User: Which surface of this cyanobacterial cupin does the antibody Fv cover?

Target: MSERCLFRFGFIWIRQMSLLPGEATPWHYDLCHRITVVLQGHTLAIEYDDRMPTKNVTYKPVQIDWDKPSAHLHRAVNSSSEFYEELTIFFLDRPGLNPQPR

Starting Fv: VH: QVQLQESGPGLVKPSETLSLTCTVSGYSIEFMDRFGWIRQPPGKGLEWIGSIDSEGYTSYNPSLKTRVTISVDTSKNQFSLKLSSVTAADTAVYYCAREYLDPDSFYVPYKPSGFIWGQGTMVTVSS VL: QSALTQPPSASGSPGQSVTISCTGTSSDIGLFDSVSWYQQHPGKAPKLMIYEVSKRPSGVPDRFSGSKSGNTASLTVSGLQAEDEADYYCSSHARYSRWVFGGGTKLTVL

Here is the predicted structure of the unmutated complex.
Amino acid sequence: MSERCLFRFGFIWIRQMSLLPGEATPWHYDLCHRITVVLQGHTLAIEYDDRMPTKNVTYKPVQIDWDKPSAHLHRAVNSSSEFYEELTIFFLDRPGLNPQPR
Amino acid sequence: QVQLQESGPGLVKPSETLSLTCTVSGYSIEFMDRFGWIRQPPGKGLEWIGSIDSEGYTSYNPSLKTRVTISVDTSKNQFSLKLSSVTAADTAVYYCAREYLDPDSFYVPYKPSGFIWGQGTMVTVSS
Amino acid sequence: QSALTQPPSASGSPGQSVTISCTGTSSDIGLFDSVSWYQQHPGKAPKLMIYEVSKRPSGVPDRFSGSKSGNTASLTVSGLQAEDEADYYCSSHARYSRWVFGGGTKLTVL
């Protein structure tokens, strides 16, 4: 996985992320609401650690999705033969991210 | 500051159900937090019992799974443990815990980290 | 029958370094970078010393350090002090939403 911060100010964090064929994100939770904009690629496999079935997702060109926080440990795998690239806009002040107290 | 406090009976009879509550203070547990129960028999090591998140998703130690129920009540800022059919082997200090939220990895995505522990409460199983 | 194996004891003199190992299966410790270490003084609750293999919470001195190679994690305590005498436990997030612990190591400062 390749990852680059494009913008971070206030409660907004914008990240560019890419996966070569066969690459995966780290295993992670998502605490934020976010918008995902698919820039390249068509297919991801979402794998879950807790024995939930793998979710295969197919994207349209320049698909924009709203994604809610997730309590399941998971990773995204580029299961295709094509390069995958997305832009992710994180909303860090949303209730699902309001970490109690610092 | 966030604090965890265990409460419940310190003495439970064999074959009965052990019931404990953890009260969280210093913040609301409505928001994607994860919590656990861990026990320590006298003079022995730590054993993870199970975990729950603020949405009620649970996971349990396979060795205890048939006897364990963990629940969360967000309106009371509490989570709880029930362990059924107890024996002397269940005598231990019981800790509630929350998963540590790294201030620098506060932002998503984030990885499983570790536990911040309550003070513990001794539960003795005796007739 | 701890899922993670630690030596039952370790010792060192003041000012020296001691390393405590923690070994398990790929499923229990090898796949995730979720190893944590706890210090427990007698009669006290465990204290988080290391999380995510090598990170320290605020307030933990930098003489506590962690690492992992394959299926073995290590806690190193450098510059040993009398107050470091305690029980130390490793823990890991394991596959299938489990947490596993080591059996503990009693660290003695000579």

Expert: It covers a strand face and its neighboring loops. CDR-H3 runs along target residues H28 to C32 and reaches W13 and F90, while the light chain meets W27 and D49. Structures and binding changes alike are computed, not measured in the lab.

H: and L: mark the binder's heavy and light chains, target residues have no prefix, and numbering is sequential along each chain. Each variant is compared with the parent, the best design so far.

User: Classify H:S28L/H:E55G/H:Y110H/L:S97D as affinity-enhancing, affinity-reducing or neutral.

Expert: Strongly affinity-reducing, by prediction, with no reliable pose. In the parent, H:Y110 and L:S97 hydrogen-bond through the backbone to Y29 and D49, while the other two contribute little contact. An aspartate beside D49 may be repelled, but no swap is isolated.

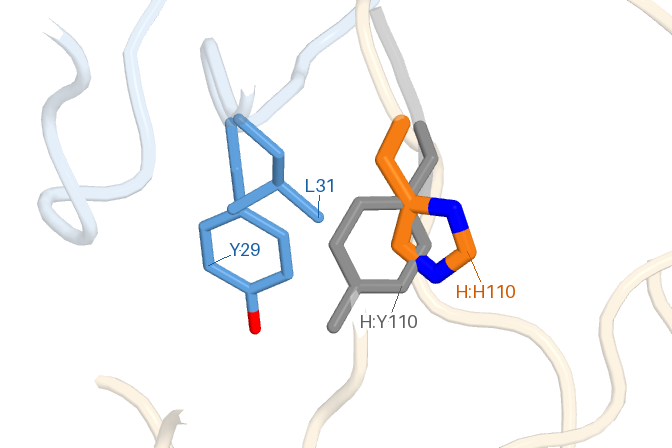
H:Y110H near Y29 and L31, with the old side chain gray, the new one orange and target residues blue. Here and below, any dashes link polar atoms that lie close in one sampled model; the discussion ignores those that don't recur across predictions.

User: Does L:F32W/L:Y96Q tend to improve or spoil binding?

Expert: It is predicted to spoil it badly, leaving the placement uncertain. L:F32 sits against W27, D49 and L73, where tryptophan may be too bulky. The variant also removes the L:Y96 ring that rests on R51.

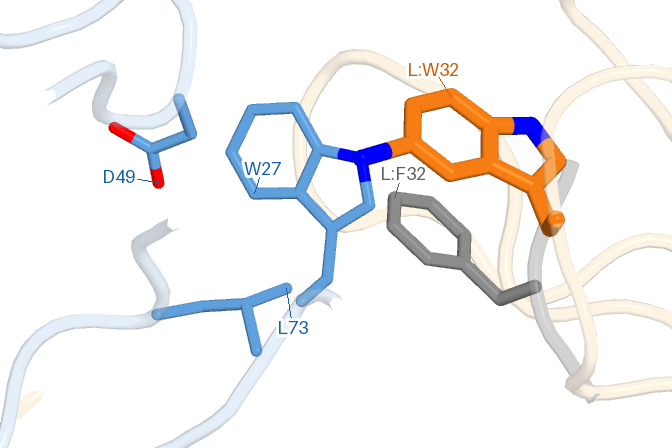
L:F32W beside W27, D49 and L73.

User: Assess whether H:L101S/H:P109N/L:R95N damages binding.

Expert: It does; modelled binding suffers severely, and no dependable complex emerges. The original residues touch P99, lie against H28 and form a salt bridge with D49, respectively. Any of these could matter.

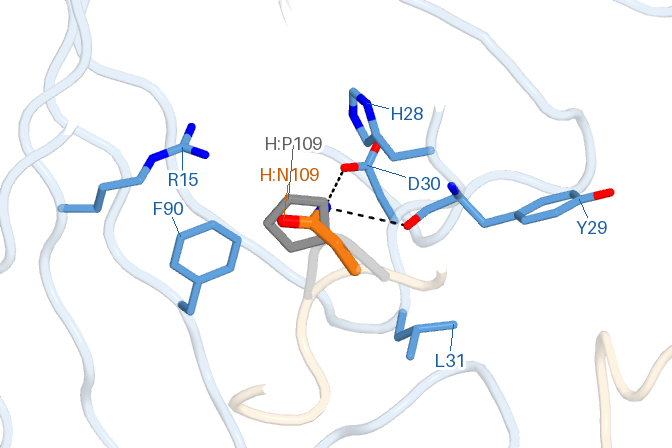
H:P109N near R15, H28, D30 and F90.

User: Would ordering H:E30G/H:Y107P/H:V108A/H:P109Q give me a better binder?

Expert: Yes, a better predicted binder, and the new parent. Where proline only leaned on H28, H:Q109 hydrogen-bonds to R15, H28 and D30 and touches F90. Its amide can both donate and accept, which suits that polar cluster. H:A108 nestles against W13, C32 and F90 and gains a backbone bond with L31. H:P107 keeps L92 but gives up tyrosine's contacts with R8 and W13, and H:G30 only grazes N98. The credit belongs to the set.

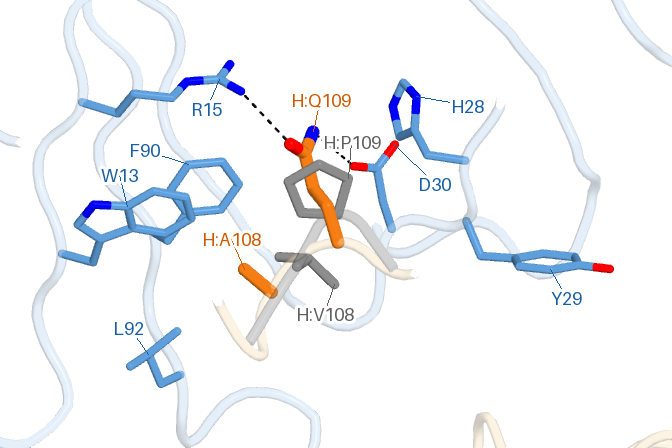
H:V108A/H:P109Q among W13, R15, H28, D30 and F90.

User: How would you classify H:E55W/L:F32M?

Expert: Affinity-reducing, as computed. H:W55 finds P95 and N98, but L:M32 keeps only W27, losing D49 and L73, and the binder shifts. Flexible methionine may fill this spot less well than a flat ring.

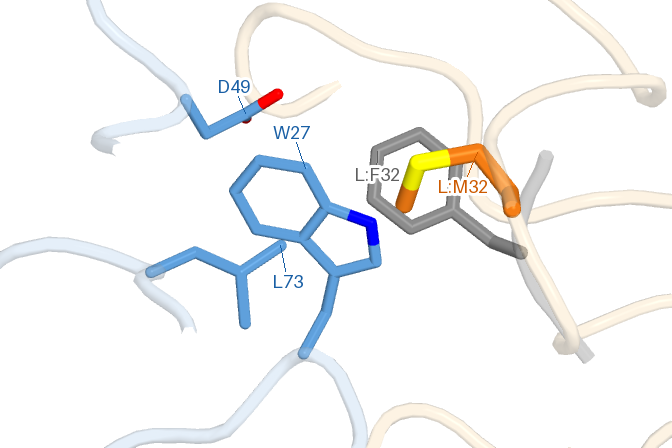
L:F32M beside W27, D49 and L73.

User: Does H:D33N/H:L101I/H:P107A improve or spoil binding?

Expert: It seems to do neither in the prediction, so the parent stays. Hydrogen bonds to Q100 and the H:P107 contact with L92 disappear, while H:Y57 reaches H72 and the H:F106 backbone bonds to R8. The lost contacts appear replaceable.

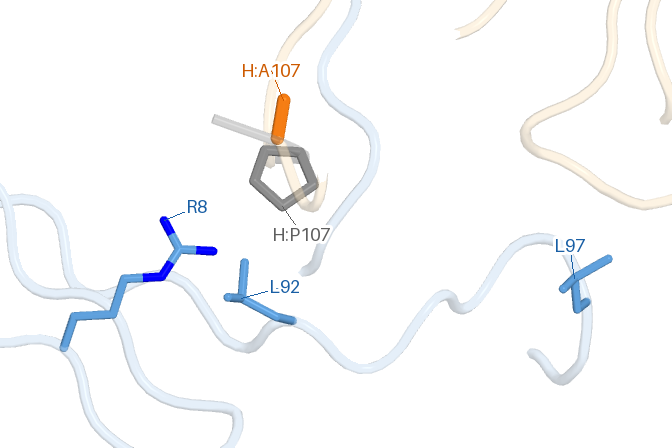
H:P107A near R8, L92 and L97.

User: Does H:R34L/H:Y100L/H:L101Y/H:P112R damage binding?

Expert: It does; predicted binding falls sharply, with no trustworthy pose. H:R34 hydrogen-bonds to Y29 in the parent, and H:P112 lies against Y29 and L73. Disturbing both partners of Y29 plausibly costs more than the other swaps, which sit by Q100.

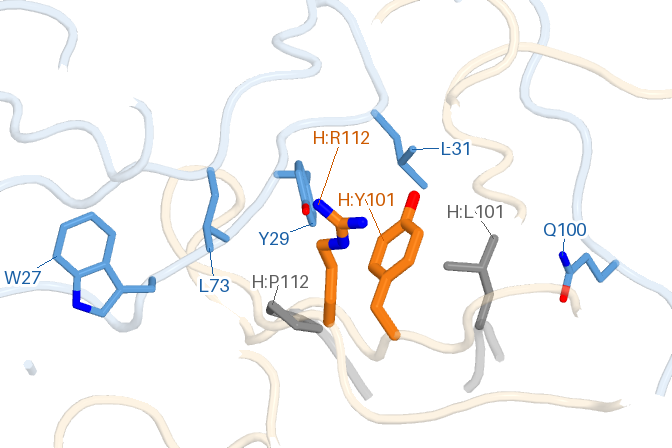
H:L101Y/H:P112R laid onto the parent's pose, near Y29, L73 and Q100.

User: Would H:E55Y/H:A108I give me a better binder?

Expert: No, a much worse one is expected. H:Y55 gains a bond to the G96 backbone. H:I108 keeps W13, F90 and the L31 backbone bond but loses C32, and the pose moves, parting H:M32 from Y29. Either larger side chain could be pushing the binder out of place.

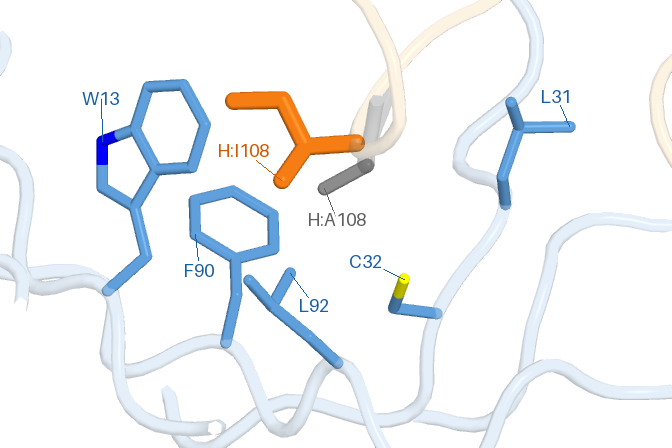
H:A108I among W13, L31, C32 and F90.

User: Classify H:F106P/H:Y110R/L:L31R.

Expert: Predicted affinity-enhancing, and it becomes the parent. The contacts do not explain why: H:P106 still meets W13, H:R110 keeps L31 and the backbone bond with Y29, and L:R31 still touches W27. L:Y96 gains D50, while the L:R95 salt bridge drops out of this model. Proline may help by stiffening CDR-H3.

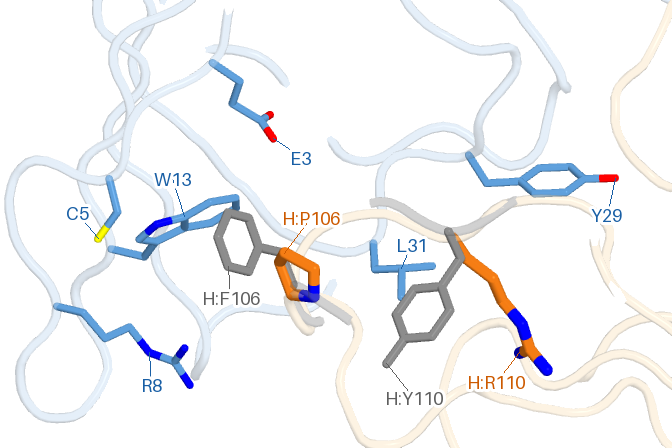
H:Y110R/H:F106P near R8, W13, Y29 and L31.

User: Does H:F31L/H:Y57T/H:A108P/H:P112E tend to improve or spoil binding?

Expert: It is computed to spoil it severely, and the pose is unresolved. H:Y57 is peripheral, but H:F31 lies among L31, P69, P95 and G96, and H:P112 on Y29 and L73. Proline at H:108 also lacks a backbone NH, which could disrupt the pairing with L31.

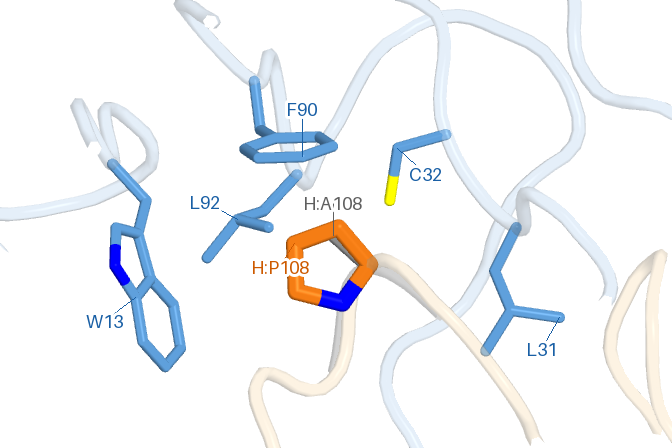
H:A108P among W13, L31, C32 and F90.

User: Assess whether H:Y57R/H:K111S damages binding.

Expert: It doesn't; predicted binding improves, making this the parent. H:R57 settles against A71, which tyrosine only brushed. H:S111 trades lysine's contact with P26 for a hydrogen bond to the W27 backbone, which a short hydroxyl side chain seems well placed to make. Either swap or both may be responsible.

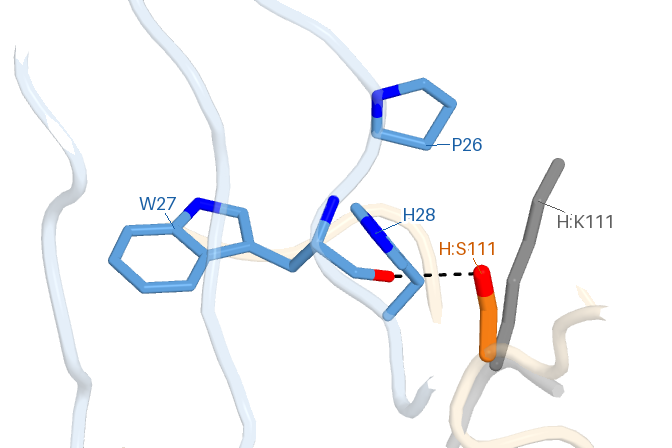
H:K111S beside P26, W27 and H28.

User: Would ordering H:P112K/L:F32D/L:S97V get me a better binder?

Expert: No, a far worse one, by prediction. H:K112 bonds to the W27 backbone but leaves Y29 and L73, and L:D32 hardly reaches W27. L:V97 adds packing on D49, D50 and L73, yet the binder shifts. Charges probably suit this largely nonpolar patch poorly.

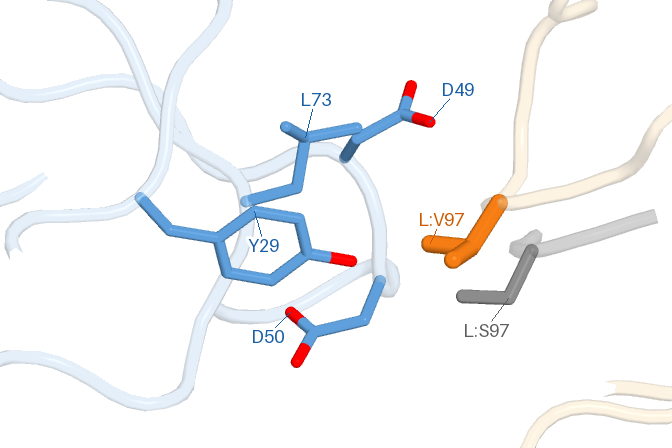
L:S97V near Y29, D49, D50 and L73.

User: Is H:P112N/L:S97P affinity-enhancing, affinity-reducing or neutral?

Expert: Strongly affinity-reducing in the model, with no credible placement. Asparagine replaces the ring resting on Y29 and L73, and proline removes the backbone NH with which L:S97 presumably binds D49.

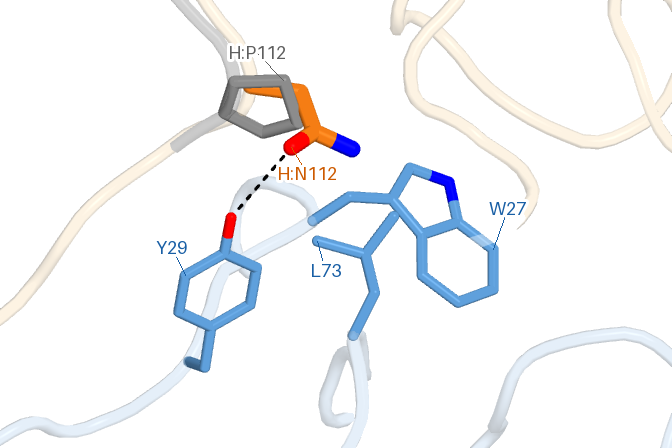
H:P112N near W27, Y29 and L73.

User: Does H:F31L/H:P112R/L:F32M/L:R95A improve or spoil binding?

Expert: It is expected to spoil it greatly. H:L31 holds only P95, L:M32 only W27, and L:A95 cannot make the D49 salt bridge, which is present again in this parent. H:R112 does keep Y29 and L73, but the pose slides and H:M32 and H:R34 lose their packing on Y29.

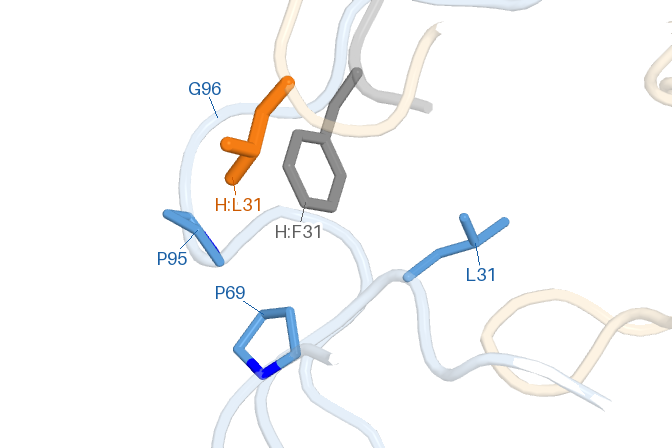
H:F31L among L31, P69, P95 and G96.

User: Does H:F31L/H:R57Y/L:Y96G damage binding?

Expert: It does; computed binding suffers. Leucine again keeps only P95, suggesting it cannot span the surface phenylalanine covers. H:Y57 lets go of A71, and L:G96 loses R51 while retaining its backbone bond to D49.

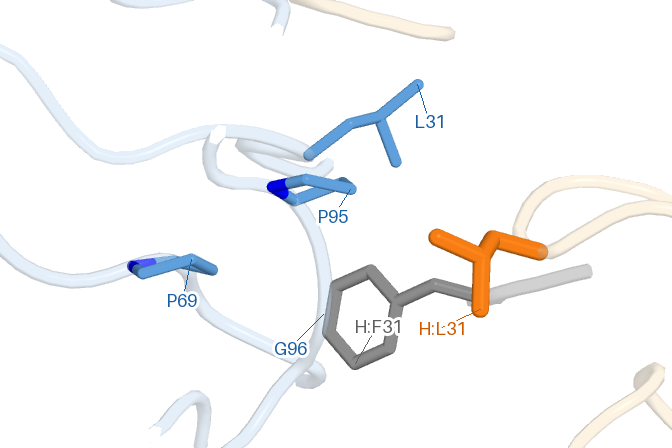
H:F31L near L31, P69, P95 and G96.

User: Would H:F31Q/H:A108E give me a better binder?

Expert: No, a much poorer predicted binder, in a displaced pose. H:Q31 also keeps only P95. H:E108 touches F90 but loses W13 and the backbone bond with L31. A carboxylate is probably unwelcome between those aromatic rings.

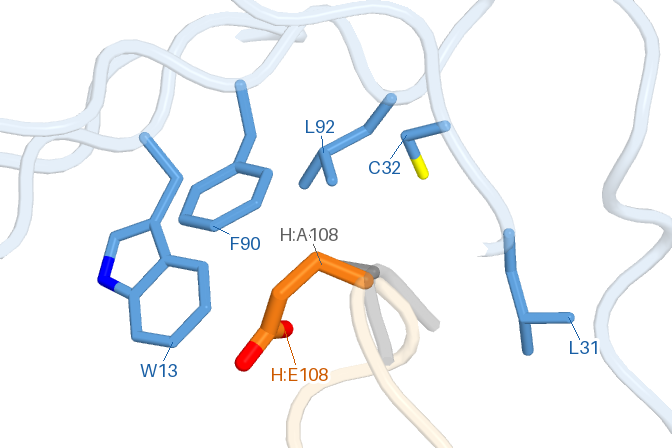
H:A108E among W13, L31, C32 and F90.

User: Classify L:S34A/L:Y96N.

Expert: Neutral, as predicted, so the parent stays. Neither residue at L:34 makes lasting contact. L:N96 loses R51 but keeps the backbone bond to D49, suggesting that the tyrosine ring is dispensable.

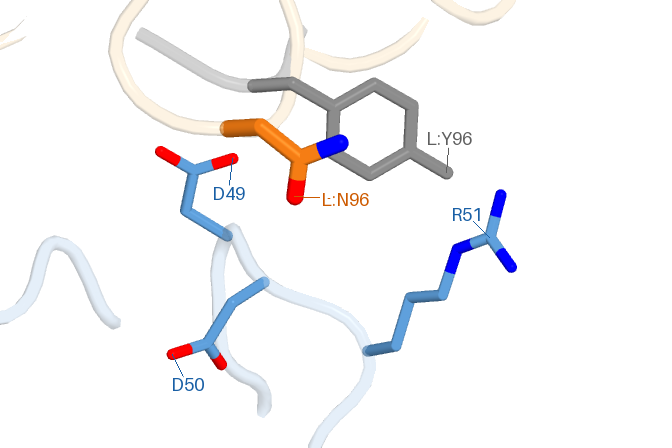
L:Y96N beside D49, D50 and R51.

User: Does H:F31P/H:M32N/L:F32L/L:S97P tend to improve or spoil binding?

Expert: It tends to spoil it in the prediction. H:P31 keeps only P95, H:N32 loses Y29 and A71, and L:L32 loses D49. L:P97 touches D50 instead of bonding to D49. A pose survives with this proline, hinting that H:P112N contributes to the larger loss when the two are paired.

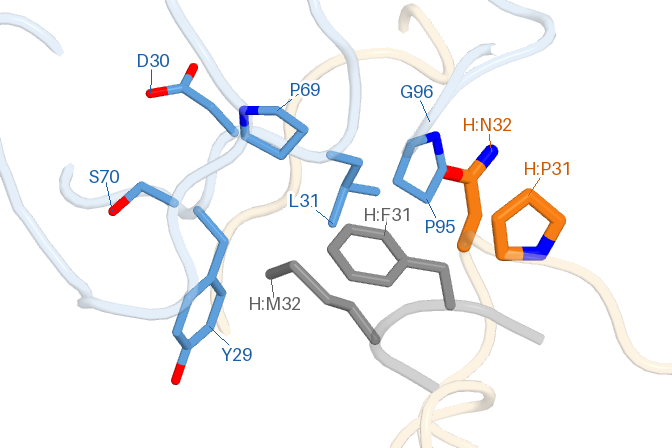
H:F31P/H:M32N near Y29, L31, P69, P95 and G96.

User: Which design comes out best, and what does this target want?

Expert: The best carries H:E30G/H:Y57R/H:F106P/H:Y107P/H:V108A/H:P109Q/H:Y110R/H:K111S/L:L31R. It is predicted to bind far better than the start, with a confidently modelled interface.

Final Fv: VH: QVQLQESGPGLVKPSETLSLTCTVSGYSIGFMDRFGWIRQPPGKGLEWIGSIDSEGRTSYNPSLKTRVTISVDTSKNQFSLKLSSVTAADTAVYYCAREYLDPDSPPAQRSPSGFIWGQGTMVTVSS VL: QSALTQPPSASGSPGQSVTISCTGTSSDIGRFDSVSWYQQHPGKAPKLMIYEVSKRPSGVPDRFSGSKSGNTASLTVSGLQAEDEADYYCSSHARYSRWVFGGGTKLTVL

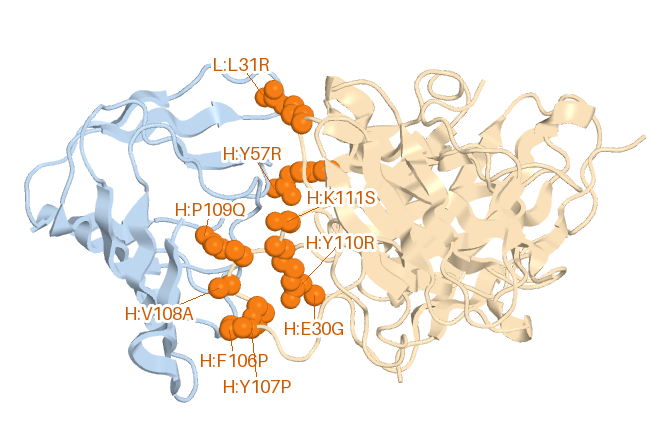
The whole complex, with the target pale blue, the binder pale orange and side chains that differ from the start as orange spheres.

The predictions favor a CDR-H3 that pairs with the target's backbone, through H:108 with L31 and H:110 with Y29. They favor small, nonpolar alanine at H:108 against W13 and F90, glutamine at H:109 for R15, H28 and D30, and serine at H:111 for the W27 backbone.

Around that loop, they favor three rings: H:F31 on L31, P69, P95 and G96; H:P112 on Y29 and L73; and L:F32 on W27, D49 and L73. Every variant replacing one of them fares worse, though always alongside other swaps. H:M32 and H:R34 help cover Y29, H:R57 meets A71, and L:R95 and the backbone of L:96 and L:97 hold D49. There is more latitude at H:101, H:107 and the L:96 side chain.

The predictions argue against bulk, charge or proline at H:108, large aromatics at H:55, and giving up those rings for new contacts elsewhere. Since swaps always come in groups, each single-position preference remains an inference.